# An antibody Fv against a conserved domain protein from Clostridia

The starting design is an antibody Fv that sits across several strands of its target, a conserved domain protein from Clostridia, with both chains reaching the neighbouring loops. All structures and outcomes here are computed rather than measured, and real binding may differ.

Target: MMYDVYRSLEEFIEDLETIREIEFEYNGKDYSLSYFEKVHIAEYDKPETHKEYDTIEEFLNEFKIDGIPIKELATKIKVIFH

Starting design: VH: QVQLQESGPGLVKPSETLSLTCTVSGFPIHLERNHWVRQAPGKGLEWLGVIDLGGDTHYNTPFTSRLTISVDTSKNQFSLKLSSVTAADTAVYYCARGFARHFSHWGQGTLVTVSS VL: EIVLTQSPDFQSVTPKEKVTITCRASQSVSSRLHWYQQKPDQSPKLLIKHANRLQSGIPSRFSGSGSGTDFTLTINSLEAEDAATYYCQQSNSYPLTFGQGTKLEIK

A model of the two together, with the target as the first chain:
């Protein structure tokens, strides 16, 4: 199996700040997440689903999957690439 | 739907500069990495280089002195210039893009022939 | 530079057979290995990303496996339309590199 799971929200944040590109899966959907000036997220290869946020904090609070803020999912996403 | 299209002259004289443009539609160019790949007739794929999200470039070693990749975000285009070409540079040139460094989208390719 | 060596260079195959193509990296690429299909006069098409994840829209008869240096692309029950050249590509480090290709033809 070619994925990791973050041990904490803090680990997720640190990875996003340092690696700046994360591909992950949640509930059967793949997501592309990047941080260059702004945070960008989309379902993989579906540009119409693209959203951006000015800061990581905004992203953590405002981006939701199935109504759940991503900060609450940080230890549940399956990291495919980081 | 994301689409890429290469454009530029199909014939270039030896010692001159090969110049191509890739026009991207359906997705902003600054949100993924943008690459050039080539394929000489009957041969395999050769990665030339990339321009990253922050505008940084990385070129394959044989091309570091001759290759320039640039971006024009206002036109949603990125470009290739390869100077001092020889017959060995005859190939189909592809623009390609994707998240993380694999290529989910490719242009149709354009043949560039280097000949007198 | 990471060299990718594919095997075989060429294979003539009968429809409905299982086909395997291997890709060996000169040093570990972790799971950062991707597979492409290229039909004559067409652009390459991404089949498998990150060693074993099937790209959207690709038939389930294609699968990938491996990690580190040894990778395999498998076509379970080959179809005539699968006649093409297949390439592996590593994304572990620059320069990005491709294998030399494996050409599949139909008997």
């Amino acid at each position: 199996m070619m994925y990791d799971v973050y041990r904490s929200l803090e680990e997720f944040i640190e990875d996003l700040e340092t690696i700046r590109e994360i591909e992950f899966e949640y509930n059967g959907k793949d997501y592309s997440l990047s941080y260059f000036e702004k945070v960008h997220i989309a379902e993989y290869d579906k540009p119409e689903t693209h959203k951006e946020y000015d800061t990581i904090e905004e992203f953590l609070n405002e981006f939701k999957i199935d109504g759940i803020p991503i900060k609450e999912l940080a230890t549940k996403i399956k990291v495919i690439f980081h | 739907q994301v689409q890429l299209q290469e454009s530029g002259p199909g014939l270039v004289k030896p010692s001159e500069t090969l110049s191509l443009t890739c026009t991207v539609s359906g997705f902003p160019i600054h949100l993924e990495r943008n690459h050039w790949v080539r394929q000489a007739p009957g041969k395999g794929l050769e990665w030339l280089g990339v321009i990253d999200l922050g505008g940084d470039t990385h070129y394959n070693t044989p091309f570091t002195s001759r290759l320039t990749i640039s971006v024009d975000t206002s036109k949603n285009q990125f470009s290739l210039k390869l100077s001092s070409v020889t017959a060995a540079d005859t190939a189909v040139y592809y623009c390609a893009r994707g998240f993380a460094r694999h290529f989910s989208h490719w242009g149709q390719g354009t043949l560039v022939t280097v000949s007198s | 530079e990471i060299v990718l060596t594919q095997s075989p260079d060429f294979q003539s195959v009968t429809p409905k057979e299982k086909v395997t193509i291997t890709c060996r990296a000169s040093q570990s690429v972790s799971s950062r290995l991707h597979w492409y299909q290229q039909k004559p006069d067409q652009s390459p098409k991404l089949l498998i990303k990150h060693a074993n994840r099937l790209q959207s829209g690709i038939p389930s008869r294609f699968s990938g496996s491996g990690s580190g240096t040894d990778f395999t692309l498998t076509i379970n029950s080959l179809e005539a339309e699968d006649a093409a050249t297949y390439y592996c590509q590593q994304s572990n480090s620059y320069p990005l590199t491709f294998g030399q290709g494996t050409k599949l033809e139909i008997k």

Numbering is sequential along each chain. Antibody residues are marked heavy or light, and all others belong to the target.

In CDR-H3, heavy Phe99 lies on the strands while heavy His102 meets Tyr44. Heavy Arg33 pairs with Glu21, and light Lys49, light His50 and light Arg53 face the region around Glu23, Asp30 and Ile80. Each candidate is made from the running best and compared with it.

## Asparagine in place of light Ser31

Light Ser31, in CDR-L1, has no steady contact with the target. What does asparagine do here?

The candidate ranks about the same and is set aside. Asparagine hydrogen-bonds to the backbone of Ile80, perhaps gaining little over bonding to water.

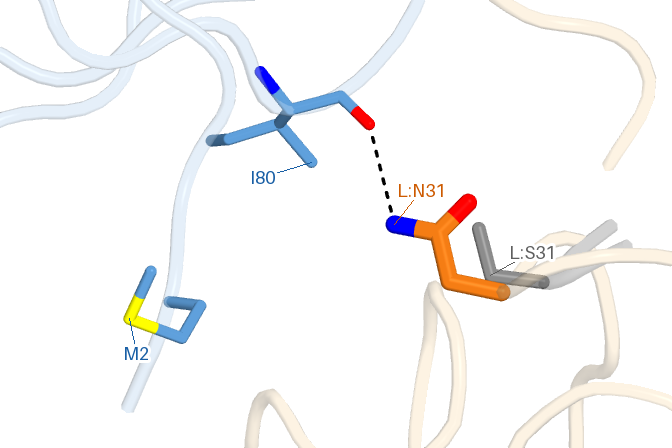
Asparagine (orange) in place of light Ser31 (gray), with target Met2 and Ile80 (blue). Here and below, any dashes link polar atoms that lie close in one sampled model; the description keeps to bonds found in a majority of the models.

## Lysine in place of heavy Phe99

Heavy Phe99 rests against Glu21, Ile22, Ser32, Leu33 and Ser34. How does lysine fare beside that glutamate?

It ranks worse. No reliable placement emerges, but a flexible, charged chain probably covers these strands less well than a flat ring.

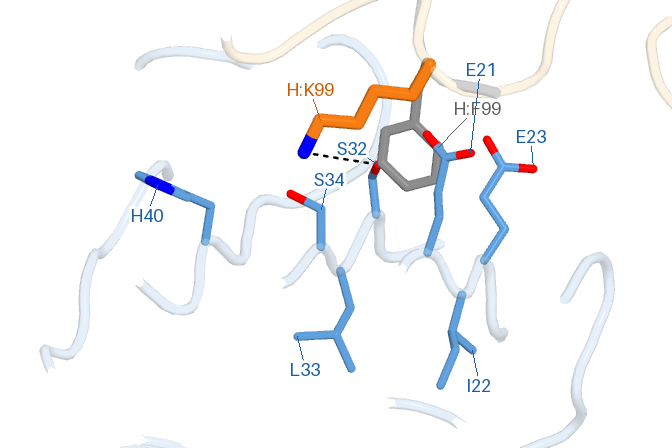
Lysine in place of heavy Phe99, with target Glu21 to Glu23 and Ser32 to Ser34.

## Threonine in place of heavy Leu31

In CDR-H1, heavy Leu31 touches His40 and His50. Does a smaller threonine matter?

The ranking hardly moves, and leucine stays. Threonine keeps His40 but loses His50, while heavy Phe99 reaches Glu23 and light Arg53 pairs with Glu25. These changes may be minor or may cancel.

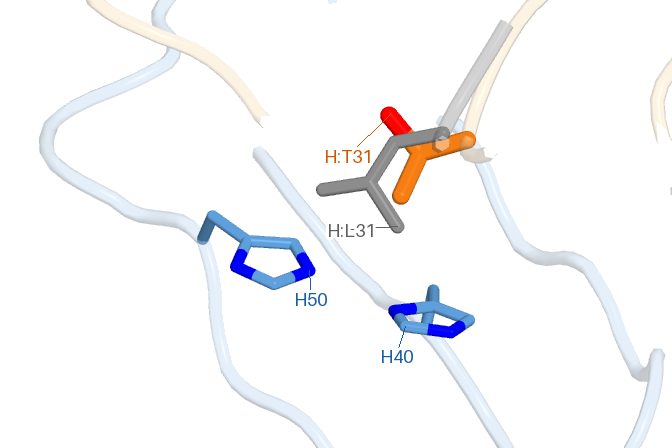
Threonine in place of heavy Leu31, with target His40 and His50.

## Leucine in place of heavy Phe27, tryptophan in place of heavy Phe99

Heavy Phe27, in CDR-H1, leans on Pro47, and heavy Phe99 covers the strands. What if the first becomes leucine and the second tryptophan?

Binding is predicted to be weaker, and the pose is uncertain. Tryptophan may be too bulky, though either mutation could be responsible.

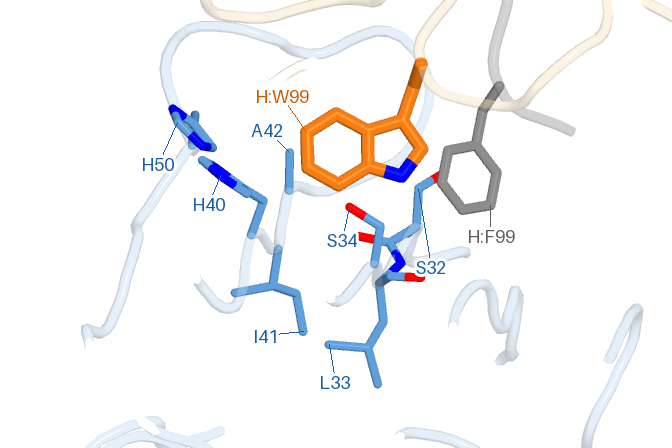
Tryptophan in place of heavy Phe99, with target Ser32 to Ser34 and His40.

## Asparagine in place of light Lys49, arginine in place of light Gln55

The framework residue light Lys49 forms salt bridges with Glu23 and Asp30. It also touches Tyr44, as does light Gln55 in CDR-L2. What happens when asparagine and arginine move the positive charge from the first site to the second?

The pair ranks worse. Its contacts cannot be read with confidence, but the charge may be useful only where it reaches those carboxylates.

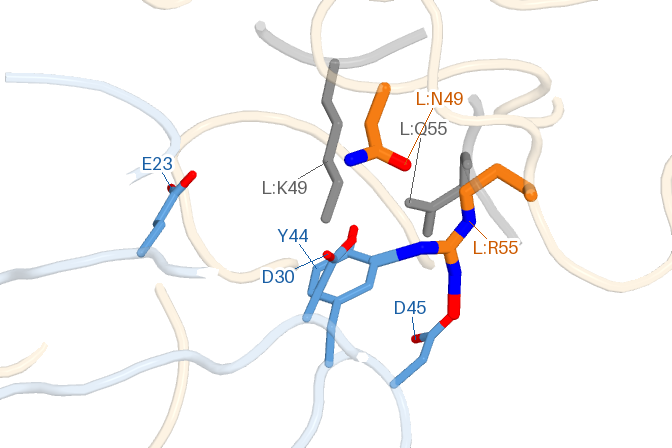
Asparagine in place of light Lys49 and arginine in place of light Gln55, with target Glu23, Asp30, Tyr44 and Asp45.

## Leucine in place of light Arg53

Light Arg53, in CDR-L2, pairs with Asp30 and lies against Ile80. How does leucine suit this mixed patch?

This candidate is predicted to bind more weakly, with no dependable pose. Leucine might suit Ile80, but it cannot form a salt bridge, which is the likely cost.

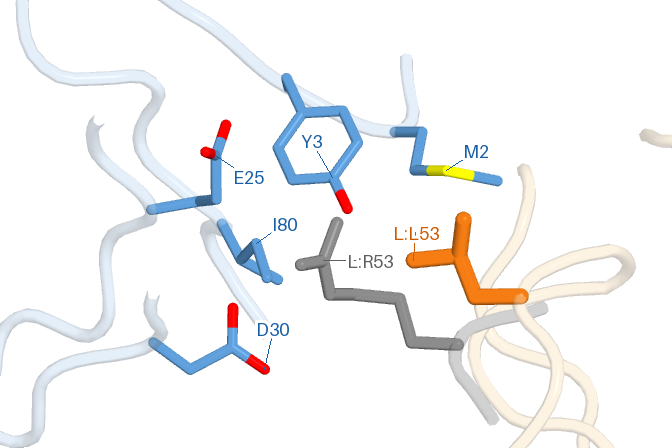
Leucine in place of light Arg53, with target Glu25, Asp30 and Ile80.

## Tyrosine in place of heavy Leu31, isoleucine in place of heavy Phe99

Suppose tyrosine brings a ring to where heavy Leu31 meets His40 and His50, while isoleucine removes the ring of heavy Phe99 from the strands. How does the trade come out?

It ranks worse and leaves the placement unresolved. Losing phenylalanine is a plausible cause, but the effects are not separated.

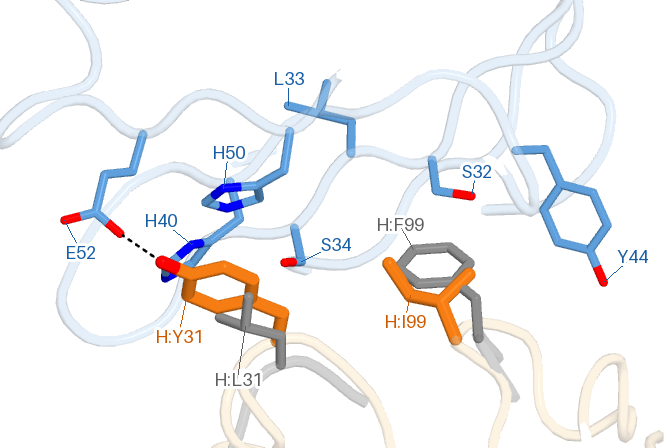
Tyrosine in place of heavy Leu31 and isoleucine in place of heavy Phe99, with target Ser32 to Ser34, His40 and His50.

## Glycine in place of light Ser91

Light Ser91, in CDR-L3, makes no lasting contact with the target. What follows from trimming it to glycine?

The candidate ranks better and becomes the running best. Glycine makes no steady contact either, although heavy Phe99 gains Glu23 and light Arg53 gains a salt bridge with Glu25. Both also appeared, without benefit, with threonine in place of heavy Leu31, so contacts alone do not explain the result. Glycine may let the loops settle more easily.

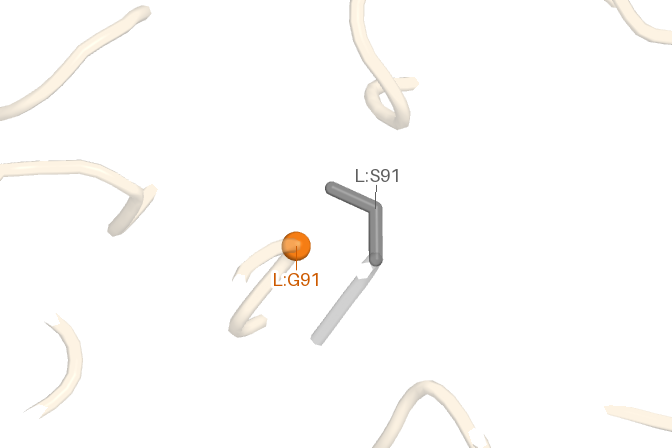
Glycine in place of light Ser91, with no target residue near enough to draw.

## Threonine in place of light Ser31, glycine in place of light Arg53

Light Ser31 only grazes Met2, while light Arg53 now engages Glu25, Asp30 and Ile80. What do threonine and glycine, respectively, change?

Predicted binding weakens. Threonine still grazes Met2, and glycine holds nothing steadily. The antibody shifts, parting light Lys49 from Glu23 and heavy Val2 from Pro47. The missing arginine is the likelier cause, given the earlier result with leucine.

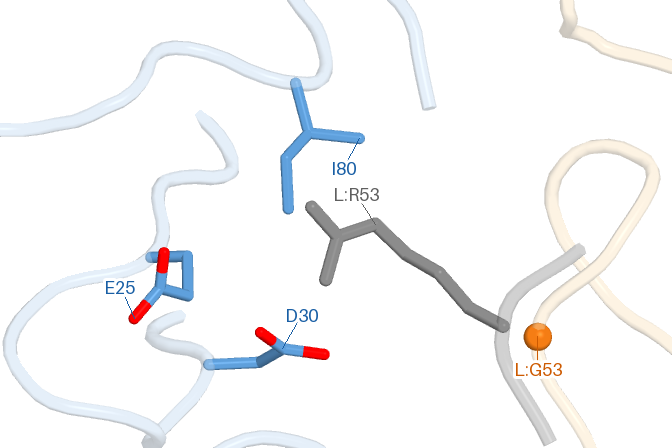
Glycine in place of light Arg53, with target Glu25, Asp30 and Ile80.

## Threonine in place of light Lys49, leucine in place of light His50

Light Lys49 bridges Glu23 and Asp30. Its CDR-L2 neighbour, light His50, hydrogen-bonds to Glu23 and contacts Ile80 and Phe81. How do threonine and leucine compare?

They rank far worse. No trustworthy pose results, but stripping Glu23 of these polar partners together is probably costly.

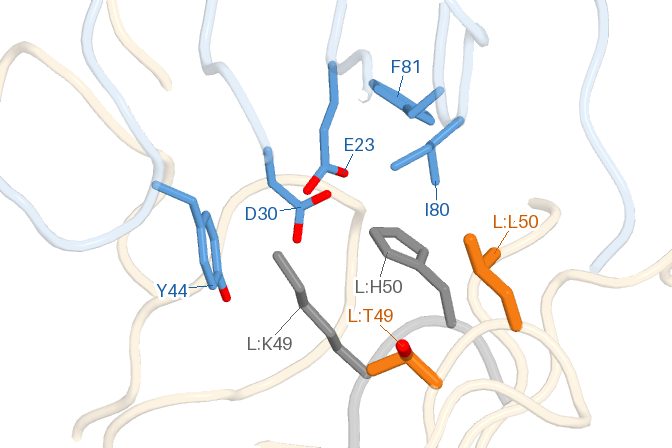
Threonine in place of light Lys49 and leucine in place of light His50, with target Glu23, Asp30, Ile80 and Phe81.

## Tryptophan in place of heavy Leu53, valine in place of heavy His102

Heavy Leu53, in CDR-H2, touches Glu21 and Phe36, while heavy His102 lies against Tyr44 and hydrogen-bonds to it. What comes of tryptophan at the first site and valine at the second?

The candidate is predicted to bind far more weakly. Tryptophan meets His40, which heavy Leu31 loses, and valine has no steady hold on Tyr44. Crowding, the lost hydrogen bond, or both could account for it.

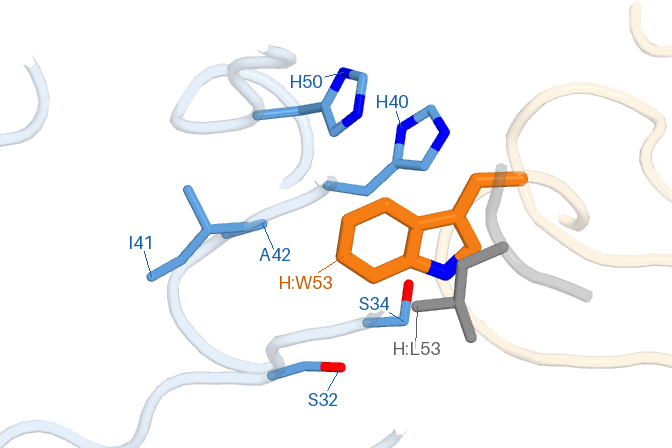
Tryptophan in place of heavy Leu53, with the old binder laid onto the new pose near target Ser34, His40 and His50.

## Tryptophan in place of heavy Arg33, tyrosine in place of light Arg53

Heavy Arg33, in CDR-H1, pairs with Glu21, as light Arg53 does with Glu25 and Asp30. What if they become tryptophan and tyrosine?

The result ranks far worse, and its geometry is uncertain. Added bulk or lost charge pairing may be at fault, and neither site can be singled out.

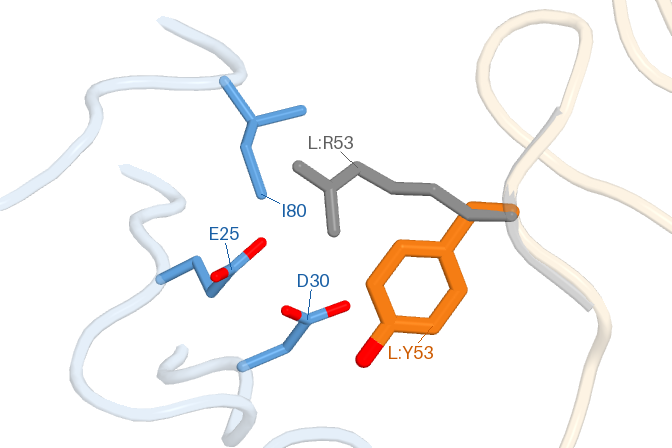
Tyrosine in place of light Arg53, laid onto the earlier design's pose, with target Glu25, Asp30 and Ile80.

## Tryptophan in place of heavy Phe99

Heavy Phe99 now spans Glu21 to Glu23 and Ser32 to Ser34. How does tryptophan do as the only mutation?

Far weaker binding is predicted. With no settled pose the reason is an inference, but this site seems to need the size and shape of phenylalanine more than just an aromatic ring.

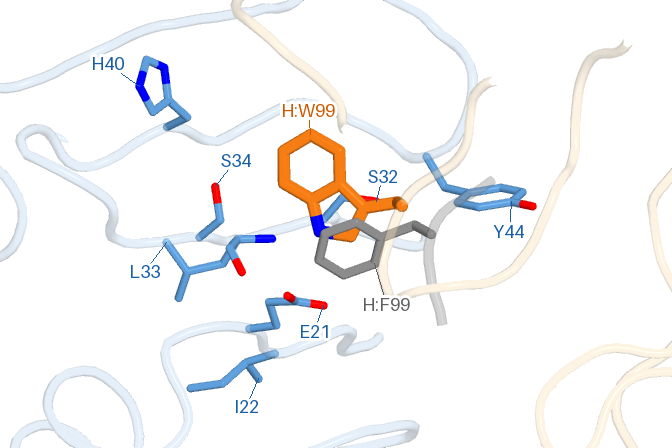
Tryptophan in place of heavy Phe99, with target Glu21, Ile22 and Ser32 to Ser34.

## Serine in place of heavy Ala100, asparagine in place of light Arg32

Heavy Ala100, in CDR-H3, sits against Phe81, and light Arg32, in CDR-L1, now only brushes Phe81 and His82. Where do serine and asparagine, respectively, leave the design?

It ranks better, and both mutations carry forward. Serine keeps Phe81 and adds a hydrogen bond to Glu23, asparagine brushes Phe81, and heavy Phe27 reaches His50. The gain could come from the new bond or from shedding a long, underused arginine.

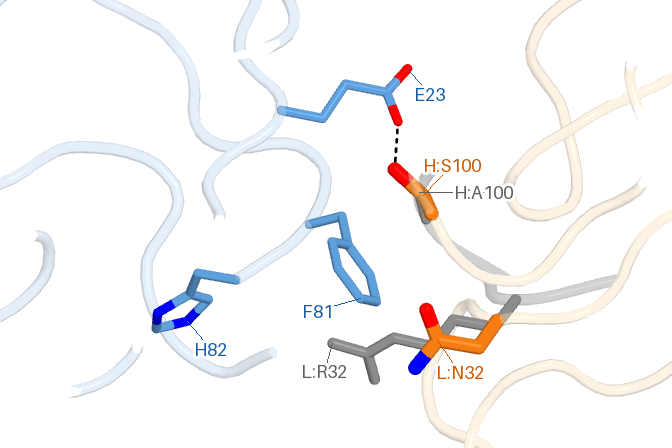
Serine in place of heavy Ala100 and asparagine in place of light Arg32, with target Glu23, Phe81 and His82.

## Phenylalanine in place of heavy Gly54

Heavy Gly54, in CDR-H2, scarcely reaches Phe36. What does a phenylalanine ring do there?

Predicted binding is about unchanged, so the running best stands. The ring settles against Arg20 and Phe36, and heavy Ser100 gains a backbone hydrogen bond with Glu21. However, heavy Leu53 loses Phe36, so the ring may partly trade one contact for another.

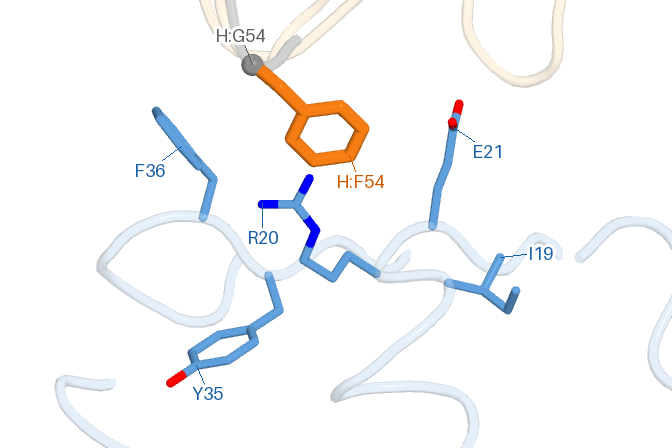
Phenylalanine in place of heavy Gly54, with target Arg20, Glu21 and Phe36.

## Serine in place of heavy Arg33, phenylalanine in place of heavy Gly54

Take that same phenylalanine beside Phe36, and put serine where heavy Arg33 forms its salt bridge with Glu21. What would you expect?

This candidate ranks far better and becomes the running best. Serine has no steady contact. The ring again takes Arg20 and Phe36, and heavy Ser100 makes the backbone bond with Glu21 and also presses against Glu23.

Since phenylalanine alone changes little, removing the arginine makes the difference, at least with the ring present. Its bulk, or the cost of burying its charge, may outweigh its salt bridge.

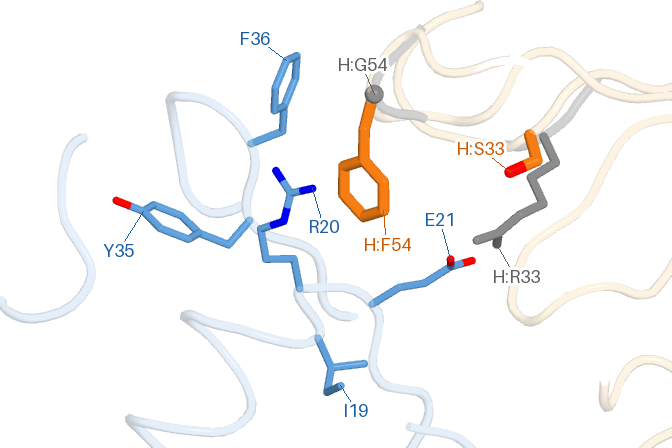
Serine in place of heavy Arg33 and phenylalanine in place of heavy Gly54, with target Arg20, Glu21 and Phe36.

## Alanine in place of heavy Ser100, leucine in place of light Gln55

Heavy Ser100 bonds with Glu21 and Glu23 and touches Phe81, while light Gln55 just skims Tyr44. What happens with alanine at the first and leucine at the second?

The ranking stays about level, and neither is kept. Alanine loses only the hydrogen bond to Glu23, and leucine rests on Tyr44. Either that bond is worth little or the leucine makes up for it.

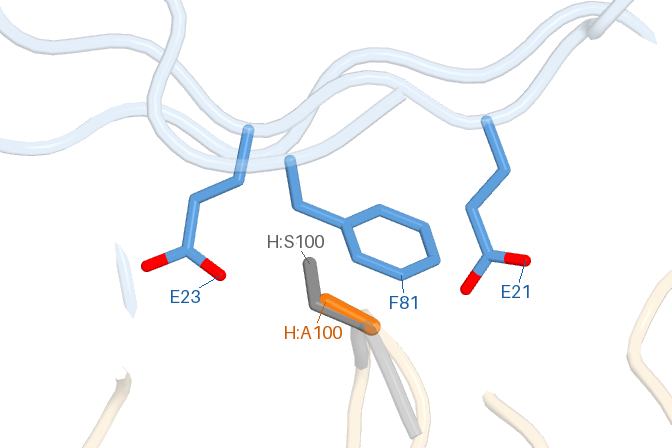
Alanine in place of heavy Ser100, with target Glu21, Glu23 and Phe81.

## Isoleucine in place of light Lys49

Light Lys49 offers its charge to Glu23 and Asp30 while lying along Tyr44. How does a purely hydrophobic isoleucine compare?

It is predicted to bind far more weakly. Isoleucine keeps Tyr44, and light Gln55 gains a hydrogen bond to that residue, but the salt bridges vanish. Heavy Phe27 also loses His50, and heavy Leu53 loses Glu21. Charge appears to be the lysine's main contribution.

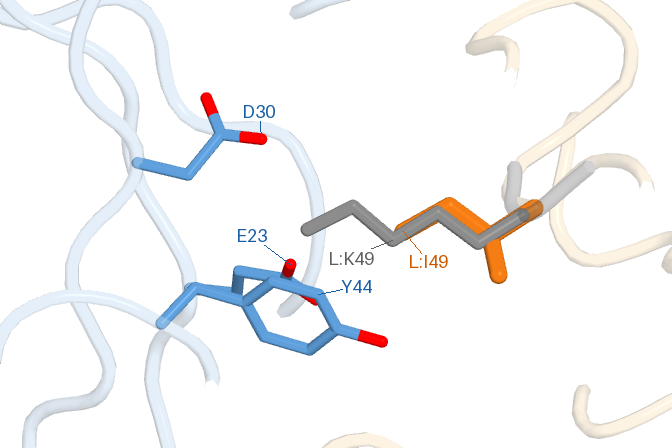
Isoleucine in place of light Lys49, with target Glu23, Asp30 and Tyr44.

## The final design and what the target wants

The best design overall carries heavy Ser33, heavy Phe54, heavy Ser100, light Asn32 and light Gly91. It ranks far better than the start, and its interface is confidently predicted.

Final design: VH: QVQLQESGPGLVKPSETLSLTCTVSGFPIHLESNHWVRQAPGKGLEWLGVIDLFGDTHYNTPFTSRLTISVDTSKNQFSLKLSSVTAADTAVYYCARGFSRHFSHWGQGTLVTVSS VL: EIVLTQSPDFQSVTPKEKVTITCRASQSVSSNLHWYQQKPDQSPKLLIKHANRLQSGIPSRFSGSGSGTDFTLTINSLEAEDAATYYCQQGNSYPLTFGQGTKLEIK

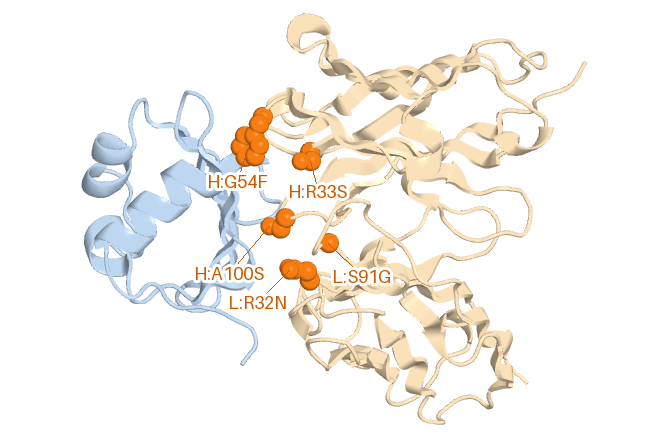
The final complex, with the target pale blue, the binder pale orange and side chains that differ from the start as orange spheres.

The predictions favor an interface built on heavy Phe99, whose ring covers the strands, and on the positive charges of light Lys49 and light Arg53, which meet the acidic patch of Glu23, Glu25 and Asp30. Light His50 and heavy His102 add hydrogen bonds to Glu23 and Tyr44 and seem worth keeping, though each is changed only alongside another mutation.

Around that core, they favor small side chains at light 91 and at heavy 33, the latter with phenylalanine at heavy 54 against Arg20 and Phe36. Serine at heavy 100 and asparagine at light 32 are favored as a pair, although alanine also appears to fit the heavy site.

They argue against lysine, isoleucine or tryptophan at heavy 99, and against uncharged residues at light 49 or light 53. They also caution against judging by contacts alone, since a new hydrogen bond can leave the ranking unchanged and a design can rank better after giving up a salt bridge.